The target was a Panacea domain-containing protein from Lactobacillus, or possibly one domain of it: MKFQAQNPIEVANFVIDLAKKDGKYVTNLQLQKILFFLQGYSLANFKCPLIDSSFSKWKYGPVQQDVYQSFRGYGSSPIVAGALNAYYDNNGKLVIKRYPMIDQHSLGNTEVFNKLKVFTDKLLGKSAWQLVNMTHTHPSWKNDYDKIMQHCADDYKNNEILDCYKDNRESLND

The starting design was an 80-residue minibinder: SKEEKLKELLAEIAKAARSGGSADEDAALSLLQVVFAVLKGELDKDLEDFFKSYIDSAEKRGASKEMIKKIKDVRDVLLQ

Co-folded model of the target and the binder:
């Protein structure tokens, strides 16, 4: 089930939309952990990354920085709307539009999209702190603790993301 | 009109955010996202409760007094 890796903001917008359809709202902290485990899920089940960029190792676990910055203004409040892109066009006019969200067409595969949707629903049923604890107790974060606290840890490698997902697979899927 | 008022407020907010600190820039971006969602009919959350929490968070994060006032102006237009 091969597909092109997606823009992290478009994956985030999908997660936010699915949460809203379930009558839920995610925080920025929860969103970051959901994206991380979606990446691990994709690496394990589809043998390719879902997200086209890296995750940083922060105090409260993995963070995709572009997504974090897009929703930083919410602080700890629930995110109620998907990210927007604001830029000046060739005529110098301000353009404001929403990033799209991933779907079966952007992935080119309905089965992949449906599997991602099912797993995202399971992740939305977990608290941010459940997900944070899974990352903190895993060697991929824990072994870099000193570097993380000094703000000099390298980003997660894909094999670390995969291993963190695999080692938590039963809890993530229950 | 409501949309014209919001466009004017959002332009003022964007200008203020550029001369403000990072907390003002962050608040302006998320507020733009909320307004765009409301105008598109994509938001079903209670806006009054949202703005109570949102304003508190923006204050704690160090948004300027002027930015908080502009956020309240947007809230008031959206709640009309």

The site combined a helical stretch of the target around R72, G73 and Y74, loops bearing Y25, S77 and V80, and strands carrying L84, I96 and R98. The binder's second helix lay across it, with the following loop and third helix adding contacts alongside. Every structure and outcome here was computed, and none was measured in an experiment. Each candidate was made from the best design so far, which we'll call the reference, and judged against it.

The first candidate combined F36Y and K45V, and computed binding held steady. In the second helix, tyrosine lay against the target's L84 and R98, as phenylalanine had. In the loop, valine kept the lysine's contact with target Y25 but no longer reached V80. The edits could each have been neutral, or could have offset each other. Neither was kept.

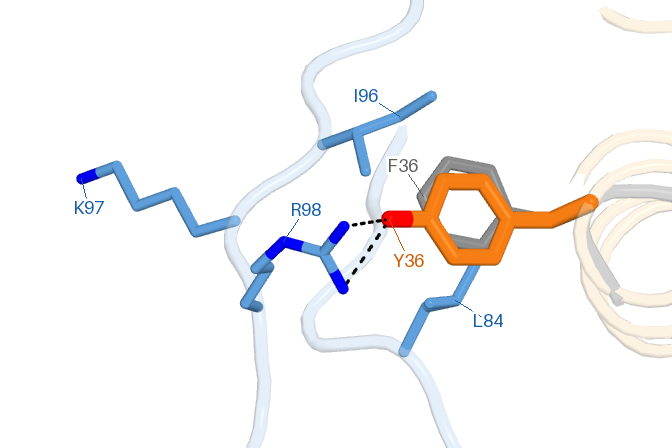
F36Y beside target L84, I96 and R98, with the old side chain in gray, the new one in orange and target residues in blue. Throughout, dashed lines are the polar contacts of just the one model drawn; only those that persist from model to model count as bonds in the text.

With R61W, in the third helix, computed binding went down sharply. The arginine had rested against the target's R72, despite their shared charge, and hydrogen-bonded to the backbone of R72 and G73. The candidate could not be placed reliably on the target, but a rigid, bulky tryptophan was probably a poor substitute for a flexible hydrogen-bond donor.

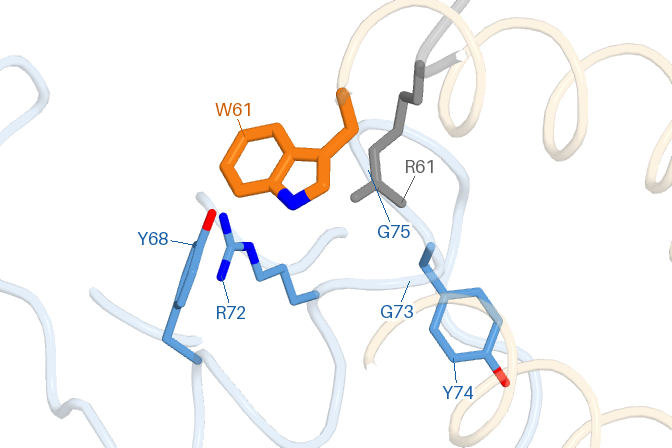
R61W with target Y68, R72, G73 and Y74.

Pairing S30K with L43P also sent computed binding far down. The binder's small S30 had sat against target G73 and Y74, and its loop residue L43 against V80. No dependable pose emerged. Lysine may have crowded a close approach, or proline may have distorted the loop.

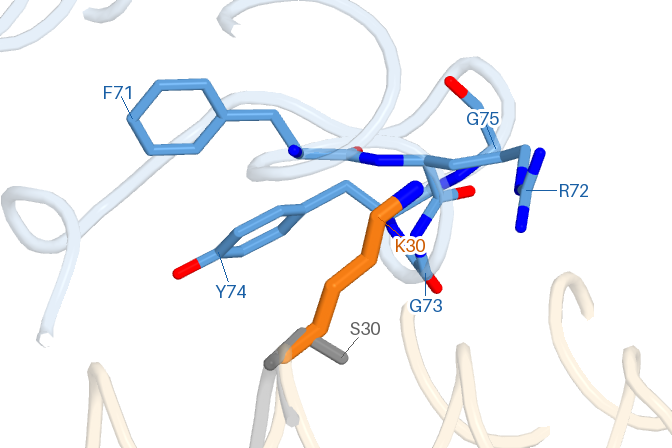
S30K, laid onto the earlier design's pose, near target R72, G73 and Y74.

Next came L32I with S57A, and computed binding went down. The binder's L32 had touched target I96, while S57 had hydrogen-bonded to the backbone of target Y74. Isoleucine branches closer to the helix backbone, and alanine has no hydroxyl, so either could have mattered. The new pose was too uncertain to say more.

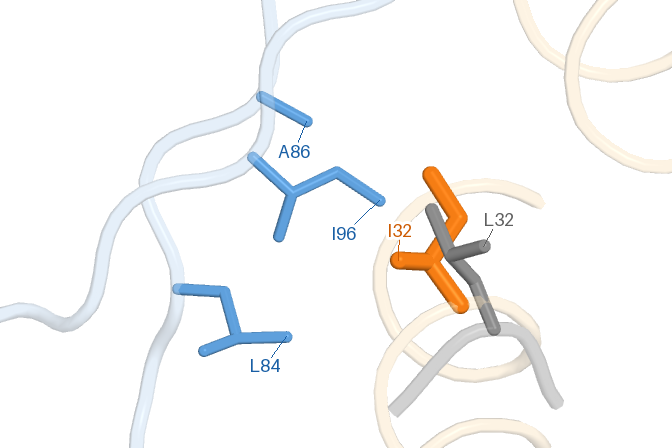
L32I beside target L84, A86 and I96.

D44N left computed binding about where it was. This loop position still hydrogen-bonded to target Y25, now through its backbone. Nearby, the binder's E42 traded its salt bridge with target R98 for one with K20. The charge at position 44 seemed dispensable, but the edit was not carried forward.

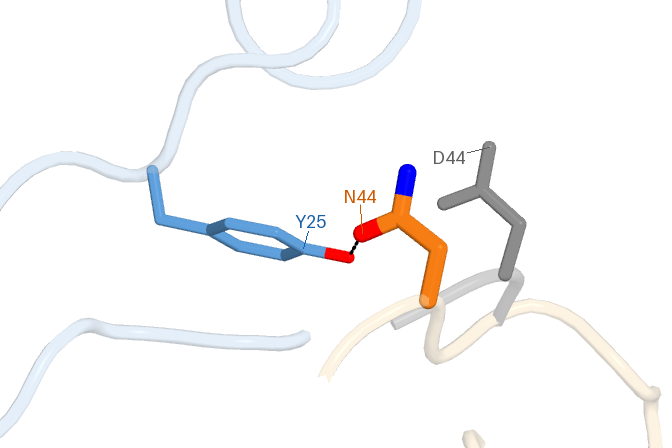
D44N next to target Y25.

When Q33K and S53A were made together, computed binding dropped steeply. The binder's Q33 had hydrogen-bonded to the backbone of target S70 and leaned on L84, while S53 had hydrogen-bonded to target S77. Placing a charge beside leucine and removing a hydroxyl were both plausible costs, though there was no trustworthy pose to inspect. The starting design remained the reference.

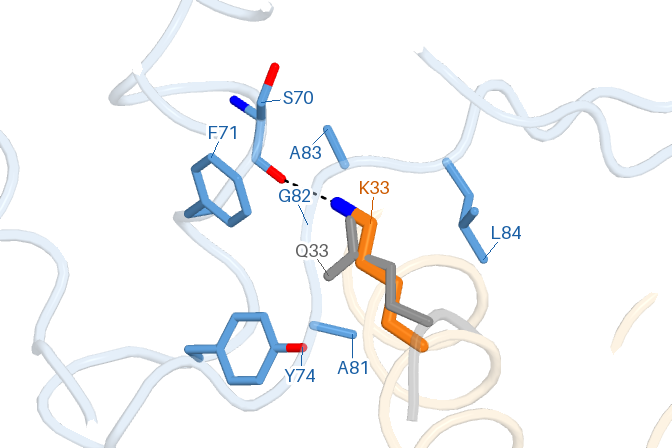
Q33K among target S70, F71, Y74 and L84.

The next candidate carried A11K and A27Q, and computed binding went up. In the first helix, position 11 made no consistent target contact with either side chain. In the second, A27 had only grazed target G73, whereas the longer glutamine hydrogen-bonded to its backbone. The binder also gained hydrogen bonds from Q33 to target Y74 and from the D44 backbone to target Y25. Glutamine offered the more visible explanation, but it was never tried alone. Both edits entered the reference.

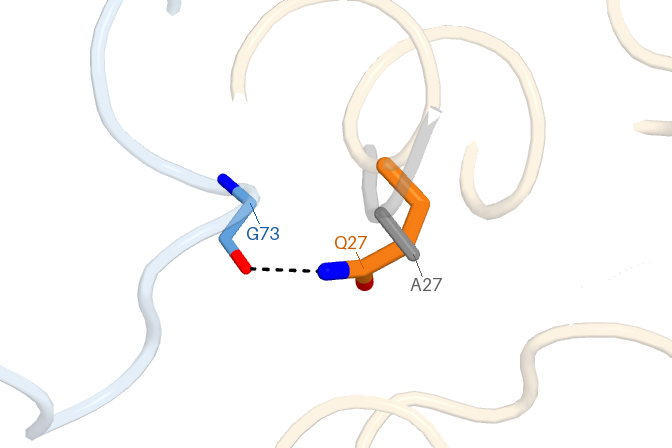
A27Q beside target G73.

S53A, now on its own, took computed binding down a long way. In this reference the serine only brushed target S77, and alanine did the same, so the local contacts did not explain the drop. Elsewhere, the binder's E42 lost its salt bridge to target R98, and its K40 came close to that positive charge, hinting at an indirect cost. Serine stayed.

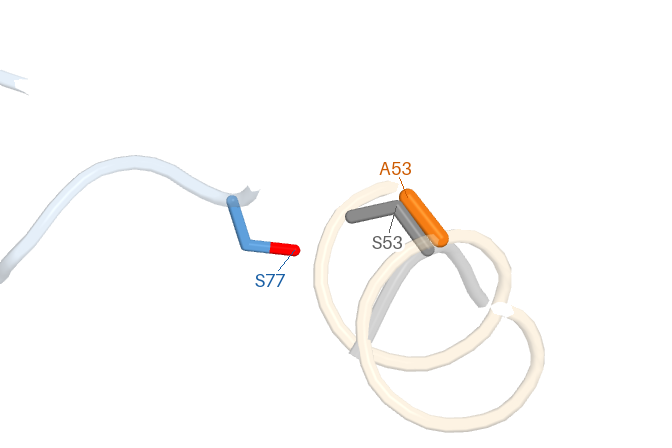
S53A next to target S77.

Reversing a charge with K11E made no real difference to computed binding. Neither side chain held a lasting contact with the target, which fitted a position indifferent to charge in this design. The reference kept its lysine.

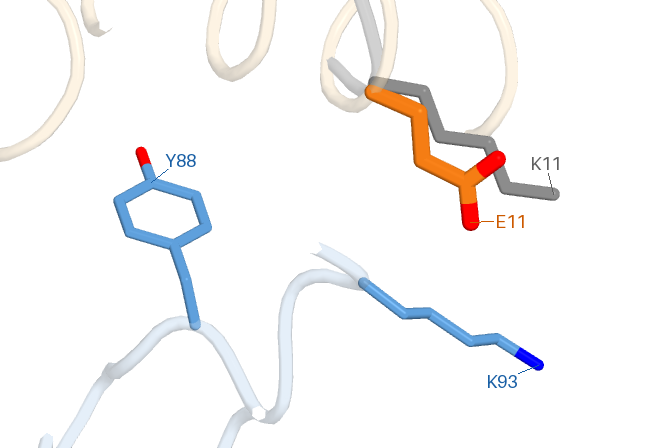
K11E with target Y88 and K93.

Then F36Y was tried alone, and computed binding rose. Both rings lay against the target's L84 and I96, so tyrosine preserved the hydrophobic contact while adding a polar tip. The binder's Q33 gained contact with target F71, and its K11 replaced its R18 against target Y88. No hydrogen bond from the new hydroxyl appeared, leaving the reason for the gain unclear. Y36 joined K11 and Q27 in the reference.

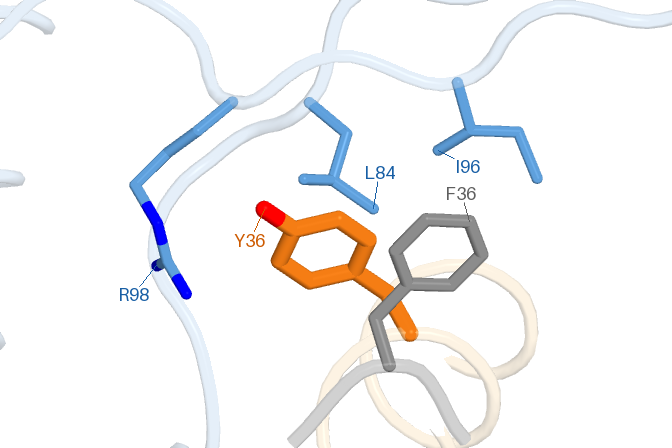
F36Y with target L84, I96 and R98.

S30W together with R61D drove computed binding far down. Tryptophan put a large ring where the binder's serine had fitted against target G73 and Y74. Aspartate might have seemed a good partner for target R72, but it lacked arginine's reach and could not donate the same hydrogen bond to the backbone. With no reliable pose and both positions changed, the loss could not be assigned to either edit, and both were discarded.

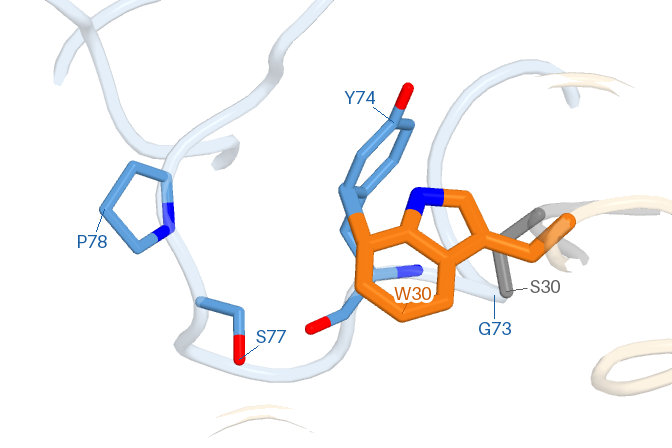
S30W near target G73, Y74, S77 and P78.

After the loop edit E42T, computed binding fell. Glutamate had formed salt bridges with the target's K20 and R98, while threonine managed only a hydrogen bond to K20. The binder's Y36 also lost touch with target I96. This positive patch apparently preferred a longer, negatively charged partner, and E42 was retained.

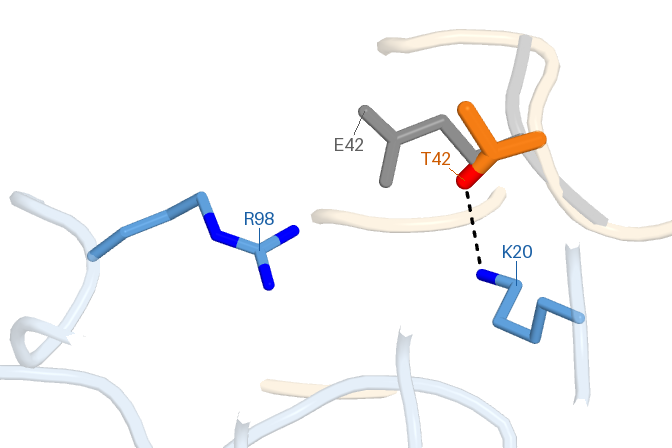
E42T with target K20 and R98.

In the third helix, F50W moved computed binding up. Phenylalanine had rested on target V80 in this reference. Tryptophan spread across Y74, P78 and V80 and hydrogen-bonded to the P78 backbone. Its broader ring and its NH donor, which phenylalanine lacks, probably suited this mix of hydrophobic surface and exposed backbone. In the binder's first helix, L10, A14 and K15 also met target I96, L94 and Y88, respectively, although K11 and Q33 gave up some contacts. This candidate became the reference.

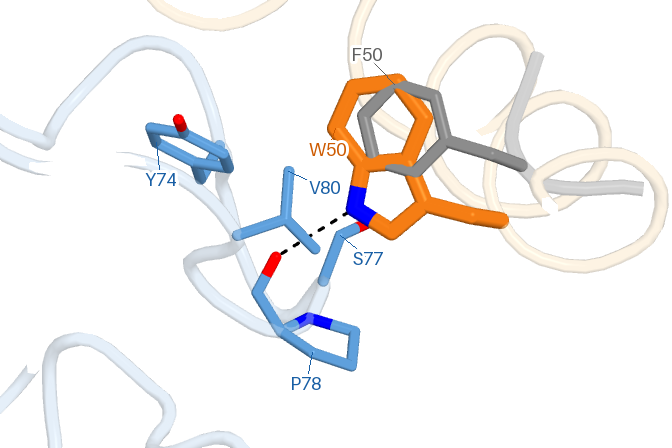
F50W among target Y74, S77, P78 and V80.

Combining L43I with the reversal W50F brought computed binding down. Isoleucine touched target V80 just as leucine had. Phenylalanine kept target Y74 and V80 but lost both the packing and the hydrogen bond at P78, and the contacts from the binder's L10, A14 and K15 disappeared. That was consistent with a preference for tryptophan, although L43I may have contributed. The reference stood.

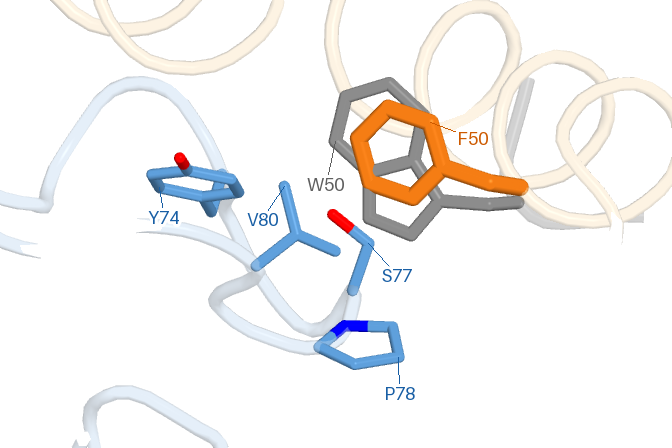
W50F beside target Y74, P78 and V80.

For K45V by itself, computed binding went down sharply. Valine still touched the target's Y25 and V80, so its immediate partners did not account for the result. The losses lay elsewhere: the binder's K11 and K15 let go of target Y88, and its V34 left V80. A short, branched residue in the loop may have shifted how the binder sat. In hindsight, F36Y might have masked such a cost in the first candidate, though the surrounding sequence differed. Lysine was kept.

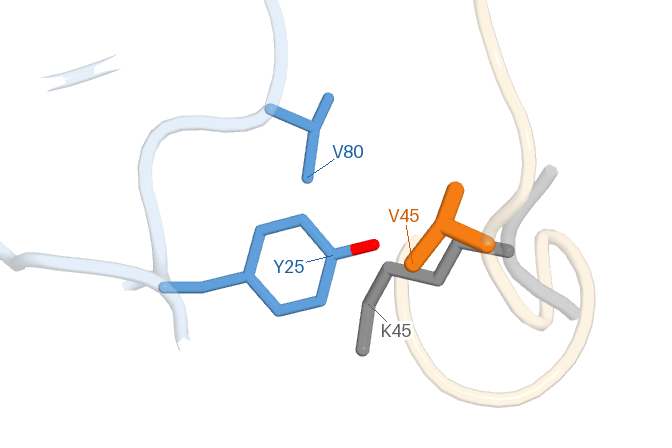
K45V with target Y25 and V80.

Making K45V and W50F together likewise lowered computed binding by a wide margin. Valine held on to target Y25 but not V80, phenylalanine lost target P78, and the binder's first helix shed contacts with Y88, L94 and I96. The smaller ring evidently did not rescue the valine, and neither edit was adopted.

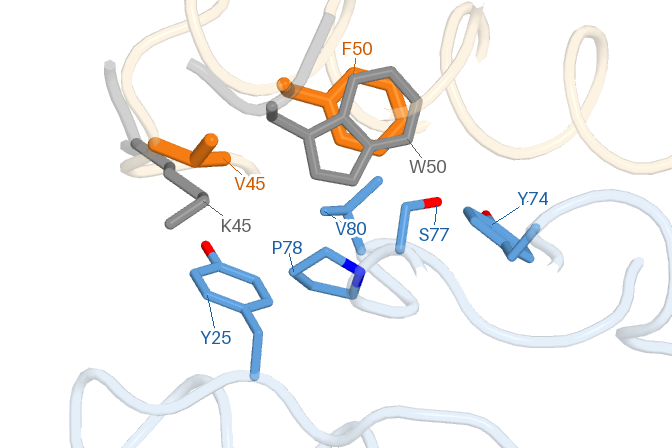
W50F and K45V with target Y25, Y74, P78 and V80.

The best design overall was therefore the one carrying A11K, A27Q, F36Y and F50W. Its computed binding was far above that of the start, and its interface was predicted with confidence.

Here is its sequence: SKEEKLKELLKEIAKAARSGGSADEDQALSLLQVVYAVLKGELDKDLEDWFKSYIDSAEKRGASKEMIKKIKDVRDVLLQ

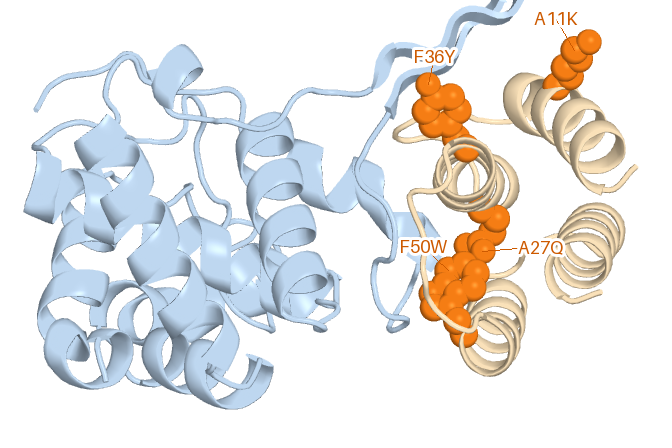
The whole final complex, with the target in pale blue, the binder in pale orange and side chains that differ from the start as orange spheres.

So what did this target want from a binder? The predictions favored aromatic side chains on its hydrophobic patches: tryptophan at binder position 50, covering target Y74, P78 and V80, and tyrosine at 36, against L84 and I96. Around target R72 and G73, they favored long hydrogen-bond donors that could reach the backbone, namely R61 and probably Q27, alongside the salt bridge from the binder's unedited D26. In the binder's loop, they favored glutamate at 42, facing target K20 and R98. They also favored keeping the binder's K45 and S53, for reasons the contacts only hinted at, while charge mattered little at 11 and 44.

The edits to avoid, on these predictions, were R61W, S53A, K45V and E42T. Large side chains at binder position 30, isoleucine at 32, lysine at 33, proline or isoleucine at 43, alanine at 57 and aspartate at 61 also appeared in candidates with lower computed binding, but only alongside another edit, so the case against each was less certain.